Scientist: The target is a stress-response A/B barrel domain-containing protein from Aquimarina: MIKGKLIHTVFFWLNNPDNDKERKTFEQGVSRLLNECEHITSSHLGTPAKTTKRPVIDTSYTYCIVVTFESIKEHDLYQEDPIHLKFIEENKNLWKKVQIYDSSSL

The starting design is an 80-residue minibinder: QQMTPEEQQEAREMYENMSPEEKAEVRRILMAYIGFLEELRRRAGRLSREERRRLAAKALAALEGGNTKAAIYMRWVQSQ

The predicted pose of the binder on its target:
Amino acid sequence: MIKGKLIHTVFFWLNNPDNDKERKTFEQGVSRLLNECEHITSSHLGTPAKTTKRPVIDTSYTYCIVVTFESIKEHDLYQEDPIHLKFIEENKNLWKKVQIYDSSSL
Amino acid sequence: QQMTPEEQQEAREMYENMSPEEKAEVRRILMAYIGFLEELRRRAGRLSREERRRLAAKALAALEGGNTKAAIYMRWVQSQ
Repeated sequence: MIKGKLIHTVFFWLNNPDNDKERKTFEQGVSRLLNECEHITSSHLGTPAKTTKRPVIDTSYTYCIVVTFESIKEHDLYQEDPIHLKFIEENKNLWKKVQIYDSSSL
Repeated sequence: QQMTPEEQQEAREMYENMSPEEKAEVRRILMAYIGFLEELRRRAGRLSREERRRLAAKALAALEGGNTKAAIYMRWVQSQ
């Protein structure tokens, strides 16, 4: 069972997804964010899984990040955290697109 | 929430169109603000969370009055 009542799912499209140095930089930045930010209940960093292709599966993204929180309050503290702001500032030139889905547990 | 998707796109384009000198100045201002937030976090035992949020908001408002491009860029960063 997924821990946390708010699930913050983020998809990144990198400008140069085949560039190994840029991928390493991005992964290190996300890993630091996910390890150091206090407000996170649980997290996941991944790439498109190689499940059987179906028309409803979108594998165009480079990375999927999931962060769960106990509440909207914890999410908002994460968004304002200097660790999060620094991650964005240091890494924003690596991606061309971000898509976010926030969902609340029933 | 504070920025529409159109405003986010405009902020990103504004930044990308800046000269290297303007980008350096905007980044310097943002990093100074981040350092201030880190200092507030270190003082959590002396300042409540609410007091730290109020001081952060006051600092951000002062930056908005001093450099409009930096203020717009900082709002974009905060919206991510």

Where do they meet?

Colleague: Mainly along the target's helical stretch from Lys73 to Asn93. The binder's second and fourth helices cover target Pro82, Leu85 and Ile88, with salt bridges nearby. All structures and outcomes here are computed predictions, with no experimental measurements behind them.

Scientist: What happens with E38V and S79R?

Colleague: Together they are expected to hurt badly. Binder Glu38 rests against target Pro82 and pairs with Lys86, while binder Ser79 grazes target Gln79. Valine cannot keep that salt bridge, but the candidate has no reliable pose to show which swap matters.

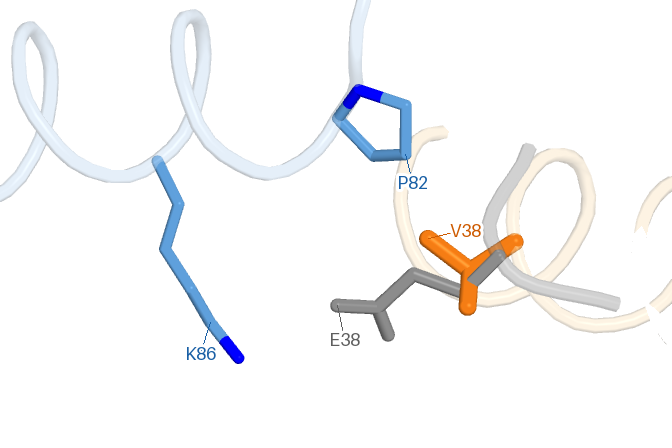
E38V laid onto the parent's pose, with the old side chain gray, the new one orange, and target Pro82 and Lys86 blue. Here and below, any dashes link polar atoms that lie close in one sampled model; only those that persist from model to model count as bonds in the text.

Scientist: And E16I, R27G and E38Q?

Colleague: Little change is expected, so the parent sequence stays. Binder position 16 has no steady contact either way. Gly27 gives up the salt bridge to target Glu89, and Gln38 loses the one to target Lys86 while still touching Pro82. Binder Tyr33 replaces Val77 against target Leu85. Neither bridge appears essential.

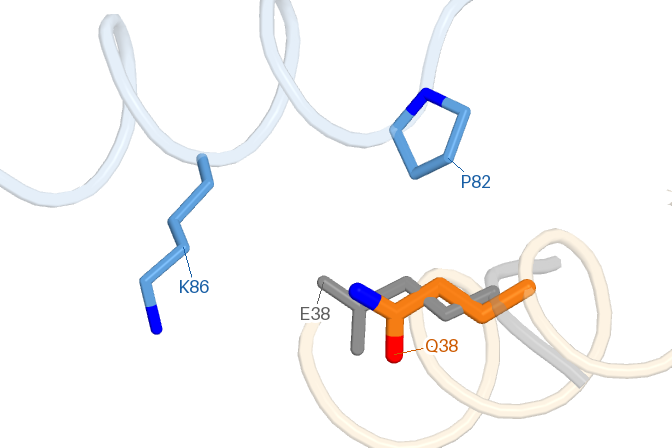
E38Q beside target Pro82 and Lys86.

Scientist: What about Y15D, M31N and S79Q?

Colleague: These are expected to hurt greatly. Binder Tyr15 lies against target Lys92, whereas Met31 and Ser79 only brush the target. Losing nonpolar side chains might weaken the interface or the binder's fold, but the new arrangement is uncertain.

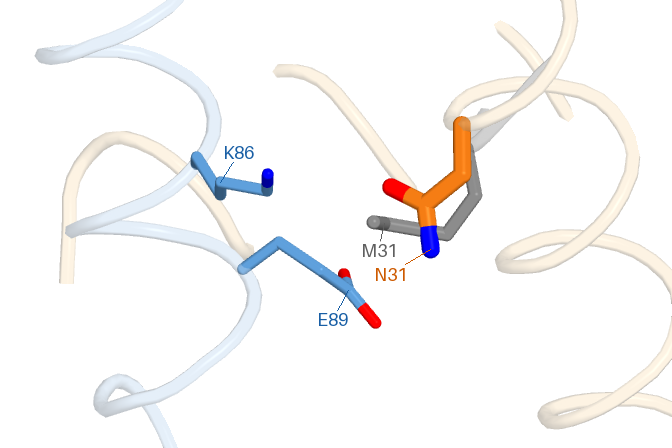
M31N on the parent's pose, near target Lys86 and Glu89.

Scientist: How do I34Y, Y73N and W76D fare?

Colleague: They are expected to hurt severely. Binder Ile34 covers target Leu85 and Lys86. Both binder rings, Tyr73 and Trp76, lean on target Lys92, and the tyrosine hydrogen-bonds to it and Glu89. Small polar replacements probably sacrifice that packing, though no dependable pose confirms it.

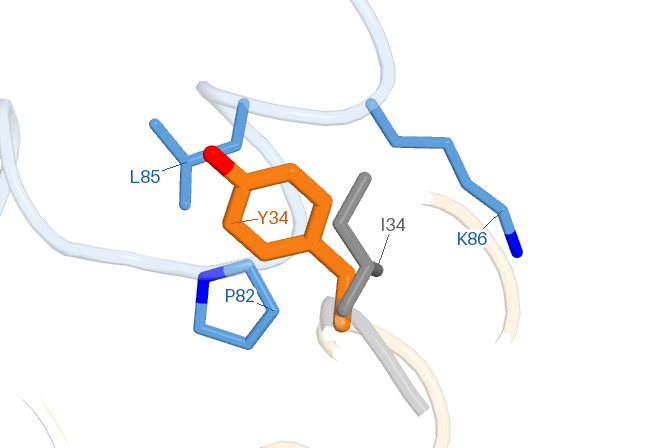
I34Y on the parent's pose, with target Pro82, Leu85 and Lys86.

Scientist: Suppose the swaps are R49I, Y73K and V77K?

Colleague: That candidate is expected to hurt. Binder Arg49 touches target Leu77, Tyr73 meets target Glu89 and Lys92, and Val77 sits on target Leu85 and Ile88. The new contacts are unresolved, but lysines may be unwelcome beside that hydrophobic patch and the target's own lysine.

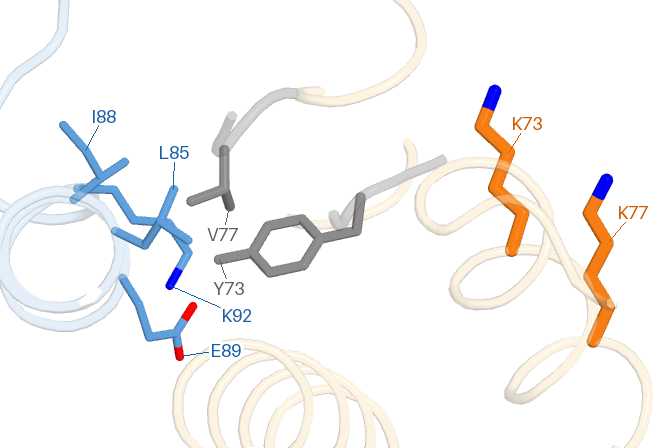
Y73K and V77K on the parent's pose, with target Leu85, Ile88, Glu89 and Lys92.

Scientist: And L30E, L37N and E38G?

Colleague: The trio is expected to hurt sharply. Binder Leu30 contacts target Glu89, while Leu37 and Glu38 both meet target Pro82. No convincing pose remains. Plausibly the new glutamate repels Glu89, and asparagine and glycine leave the proline poorly covered.

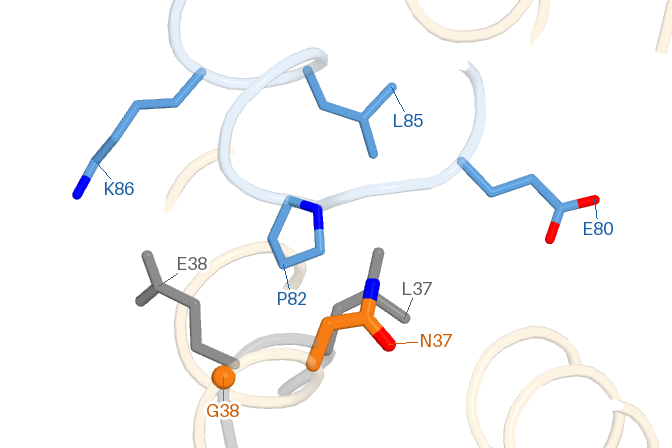
L37N and E38G on the parent's pose, around target Pro82 and Lys86.

Scientist: What does Q80F do alone?

Colleague: It is expected to help greatly, and this becomes the parent sequence. The binder's terminal Gln80 touches target Ile88 and makes a backbone hydrogen bond to Gln79. Phenylalanine loses that bond but keeps Ile88 and reaches target Trp95 and Val98, suggesting that the ring buries a hydrophobic patch glutamine leaves open. Elsewhere, binder Tyr33 gains target Leu85, and binder Arg49 forms salt bridges with target Asp76 and Glu80.

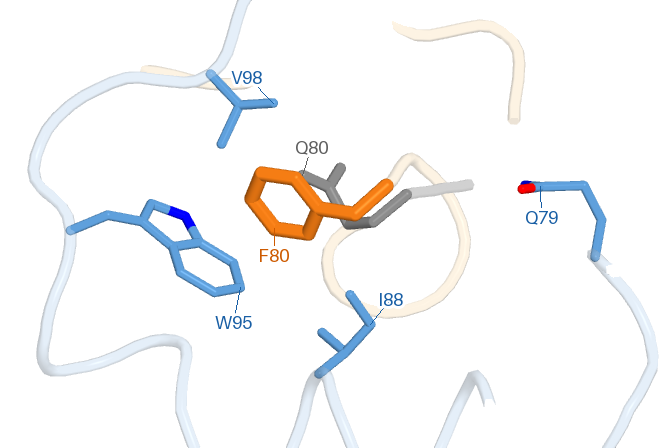
Q80F among target Gln79, Ile88, Trp95 and Val98.

Scientist: What of R41K with R49Q?

Colleague: The pair is expected to help, and both carry forward. Binder Lys41 keeps arginine's salt bridge to target Asp81 and its contact with Pro82, but drops a hydrogen bond to His39. Gln49 stays on target Leu77 without the bridges to Asp76 and Glu80, and binder Arg53 picks up Asp76. These contacts don't readily explain the gain.

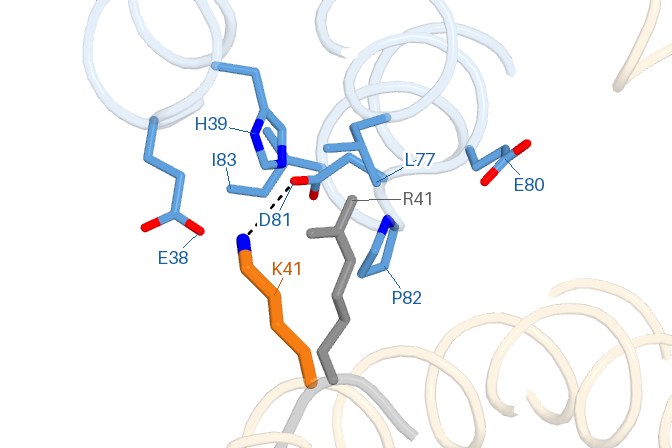
R41K near target His39, Asp81 and Pro82.

Scientist: How about I34M, L37P and R52W?

Colleague: They are expected to hurt badly. Binder Ile34 and Leu37 cover target Leu85, Lys86 and Pro82, while Arg52 just skims target Leu77. Proline probably distorts the second helix, but without a trustworthy pose the blame remains open.

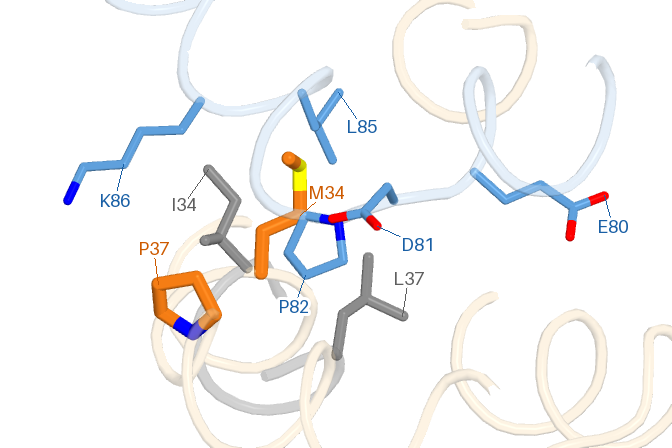
I34M and L37P on the parent's pose, with target Pro82, Leu85 and Lys86.

Scientist: And L37D by itself?

Colleague: That one swap is expected to hurt greatly. Leucine offers target Pro82 a nonpolar surface, and with aspartate the binder cannot be placed reliably. Burying a charge there, close to target Glu80 and Asp81, is likely costly.

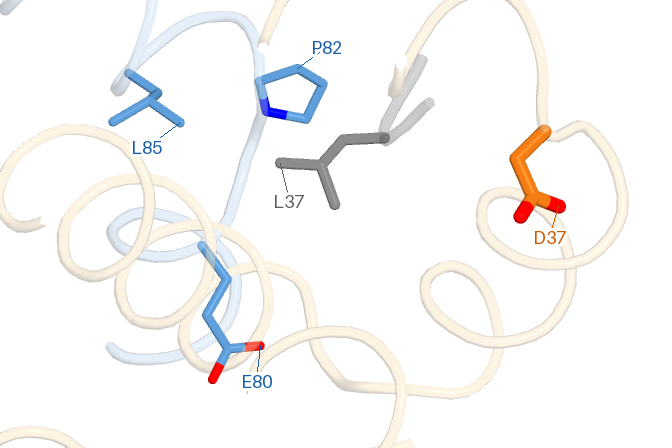
L37D on the parent's pose, near target Glu80, Pro82 and Leu85.

Scientist: What comes of Y15S and R53K?

Colleague: They are expected to be roughly neutral and aren't kept. Binder Tyr15 only grazes target Lys92 and Asn93 in this parent, so serine loses little. Lys53 retains arginine's salt bridge to target Glu80 but not to Asp76, which seems sufficient.

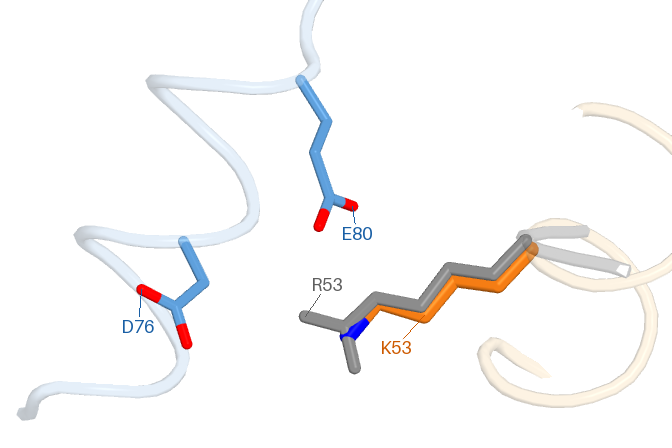
R53K with target Asp76 and Glu80.

Scientist: And R12V?

Colleague: No real difference is expected, and the parent sequence stands. Binder Arg12 lightly touches target Lys92, Trp95 and Lys96, while valine makes no lasting contact, so the position looks peripheral. Meanwhile, binder Met31 gains target Glu89 and binder Val77 loses target Ile88.

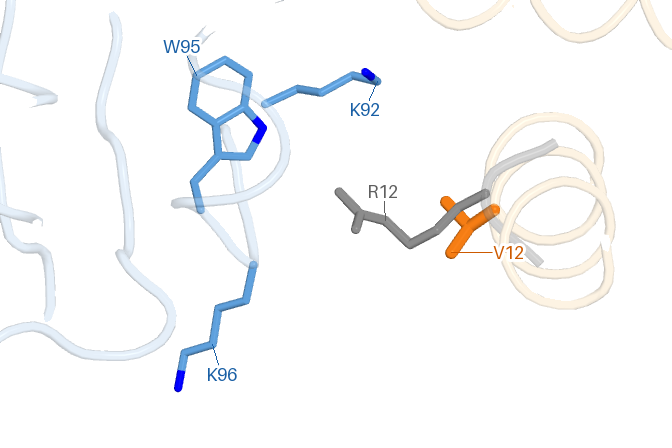
R12V near target Lys92, Trp95 and Lys96.

Scientist: What about R27H, L37F and R53H?

Colleague: This candidate is expected to hurt severely. The binder's new histidines replace salt bridges to target Glu89 and Glu80 with hydrogen bonds. Phe37 keeps target Pro82 and also meets Glu80. Weaker charge pairing or a bulky ring beside an acid could be responsible, but the effects can't be separated.

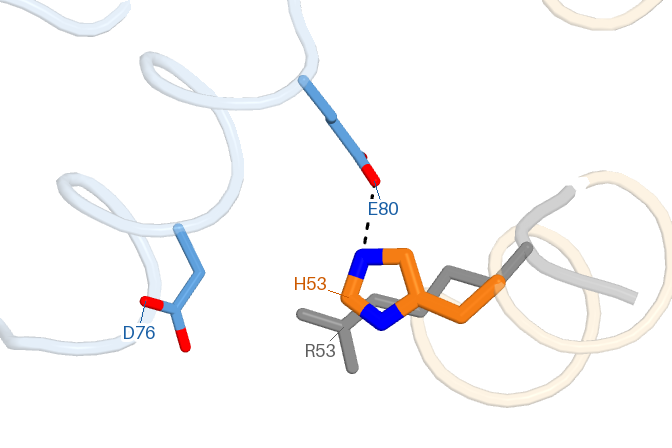
R53H with target Asp76 and Glu80.

Scientist: How do E51A and V77L compare with the parent?

Colleague: They are expected to hurt. Binder position 51 has no steady contact before or after. Leu77 keeps valine's contact with target Ile88 and adds Glu89 and Lys92, and Phe80 gains backbone hydrogen bonds, although Arg53 loses its packing against target Glu80. The contacts give no clear reason for the decline.

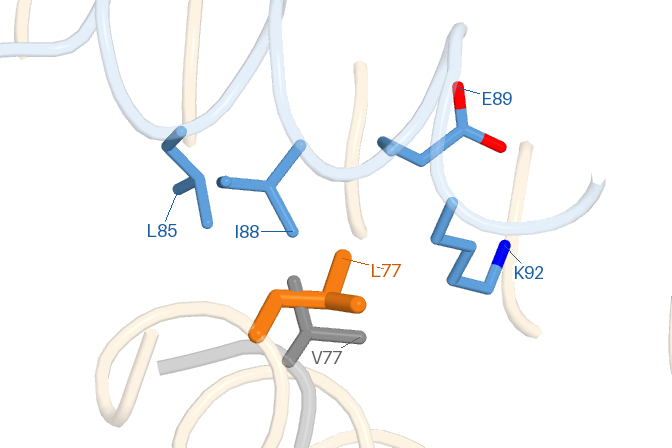
V77L among target Leu85, Ile88, Glu89 and Lys92.

Scientist: And K41R, W76Y and F80Q?

Colleague: These are expected to hurt a great deal. Binder Gln80 holds target Ile88 but loses Trp95 and Val98, and Tyr76 lacks tryptophan's contact with target Lys92. Arg41 still pairs with target Asp81. Given Q80F's earlier effect, removing that ring probably contributes much of the loss.

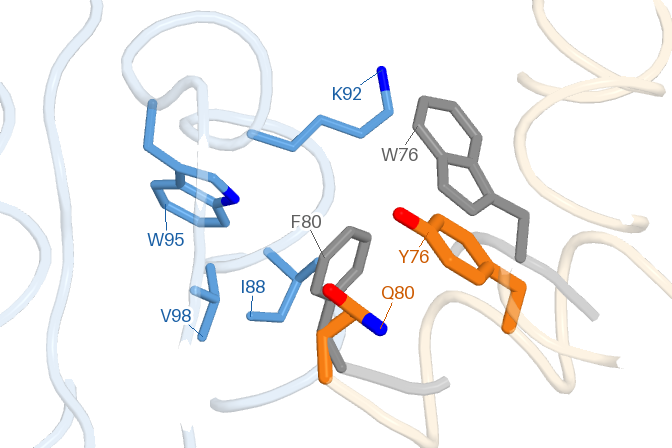
F80Q and W76Y with target Ile88, Lys92, Trp95 and Val98.

Scientist: What happens with L30F, R46G and V77L?

Colleague: Together they are expected to help, and all enter the parent sequence. Where binder Leu30 touches only target Glu89, Phe30 also covers Leu85 and Lys86. Leu77 again spans target Ile88, Glu89 and Lys92, and loop position 46 makes no steady contact either way. The ring's broader coverage is a plausible cause, but it isn't isolated, and V77L also appears in a losing candidate.

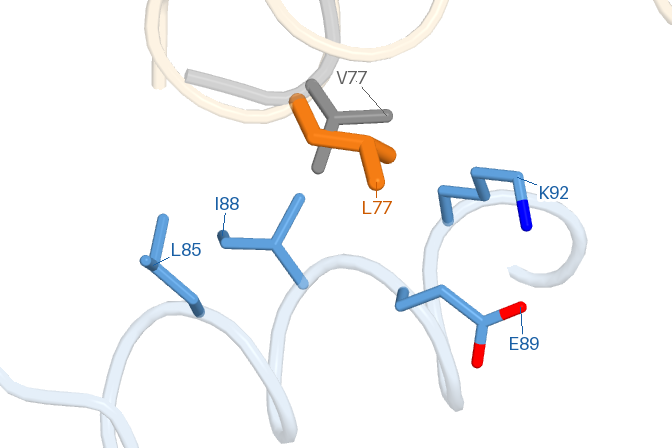
V77L beside target Leu85, Ile88, Glu89 and Lys92.

Scientist: Which design is best overall?

Colleague: The one carrying L30F, R41K, R46G, R49Q, V77L and Q80F, predicted to be far better than the start, with a confidently modelled interface: QQMTPEEQQEAREMYENMSPEEKAEVRRIFMAYIGFLEELKRRAGGLSQEERRRLAAKALAALEGGNTKAAIYMRWLQSF

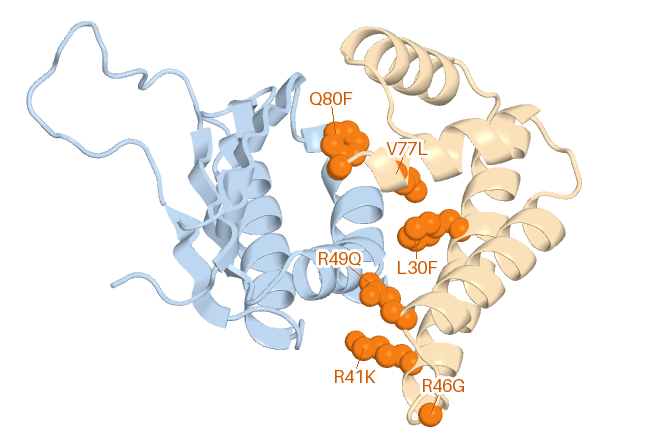
The final complex, with the target pale blue, the binder pale orange and the changed side chains as orange spheres.

Scientist: So what does this target want from a binder?

Colleague: The predictions most clearly favor phenylalanine at binder position 80, against target Ile88, Trp95 and Val98, and leucine at 37, against target Pro82. Evidence from combined swaps also favors nonpolar side chains at binder positions 30, 34 and 77 along the target helix, and Tyr73 and Trp76 over target Lys92. Positive side chains at binder positions 41 and 53 suit target Asp81 and Glu80, while position 12 seems tolerant. The predictions argue against an acid at 37 and, less directly, against proline in the second helix or polar replacements for the central packing residues.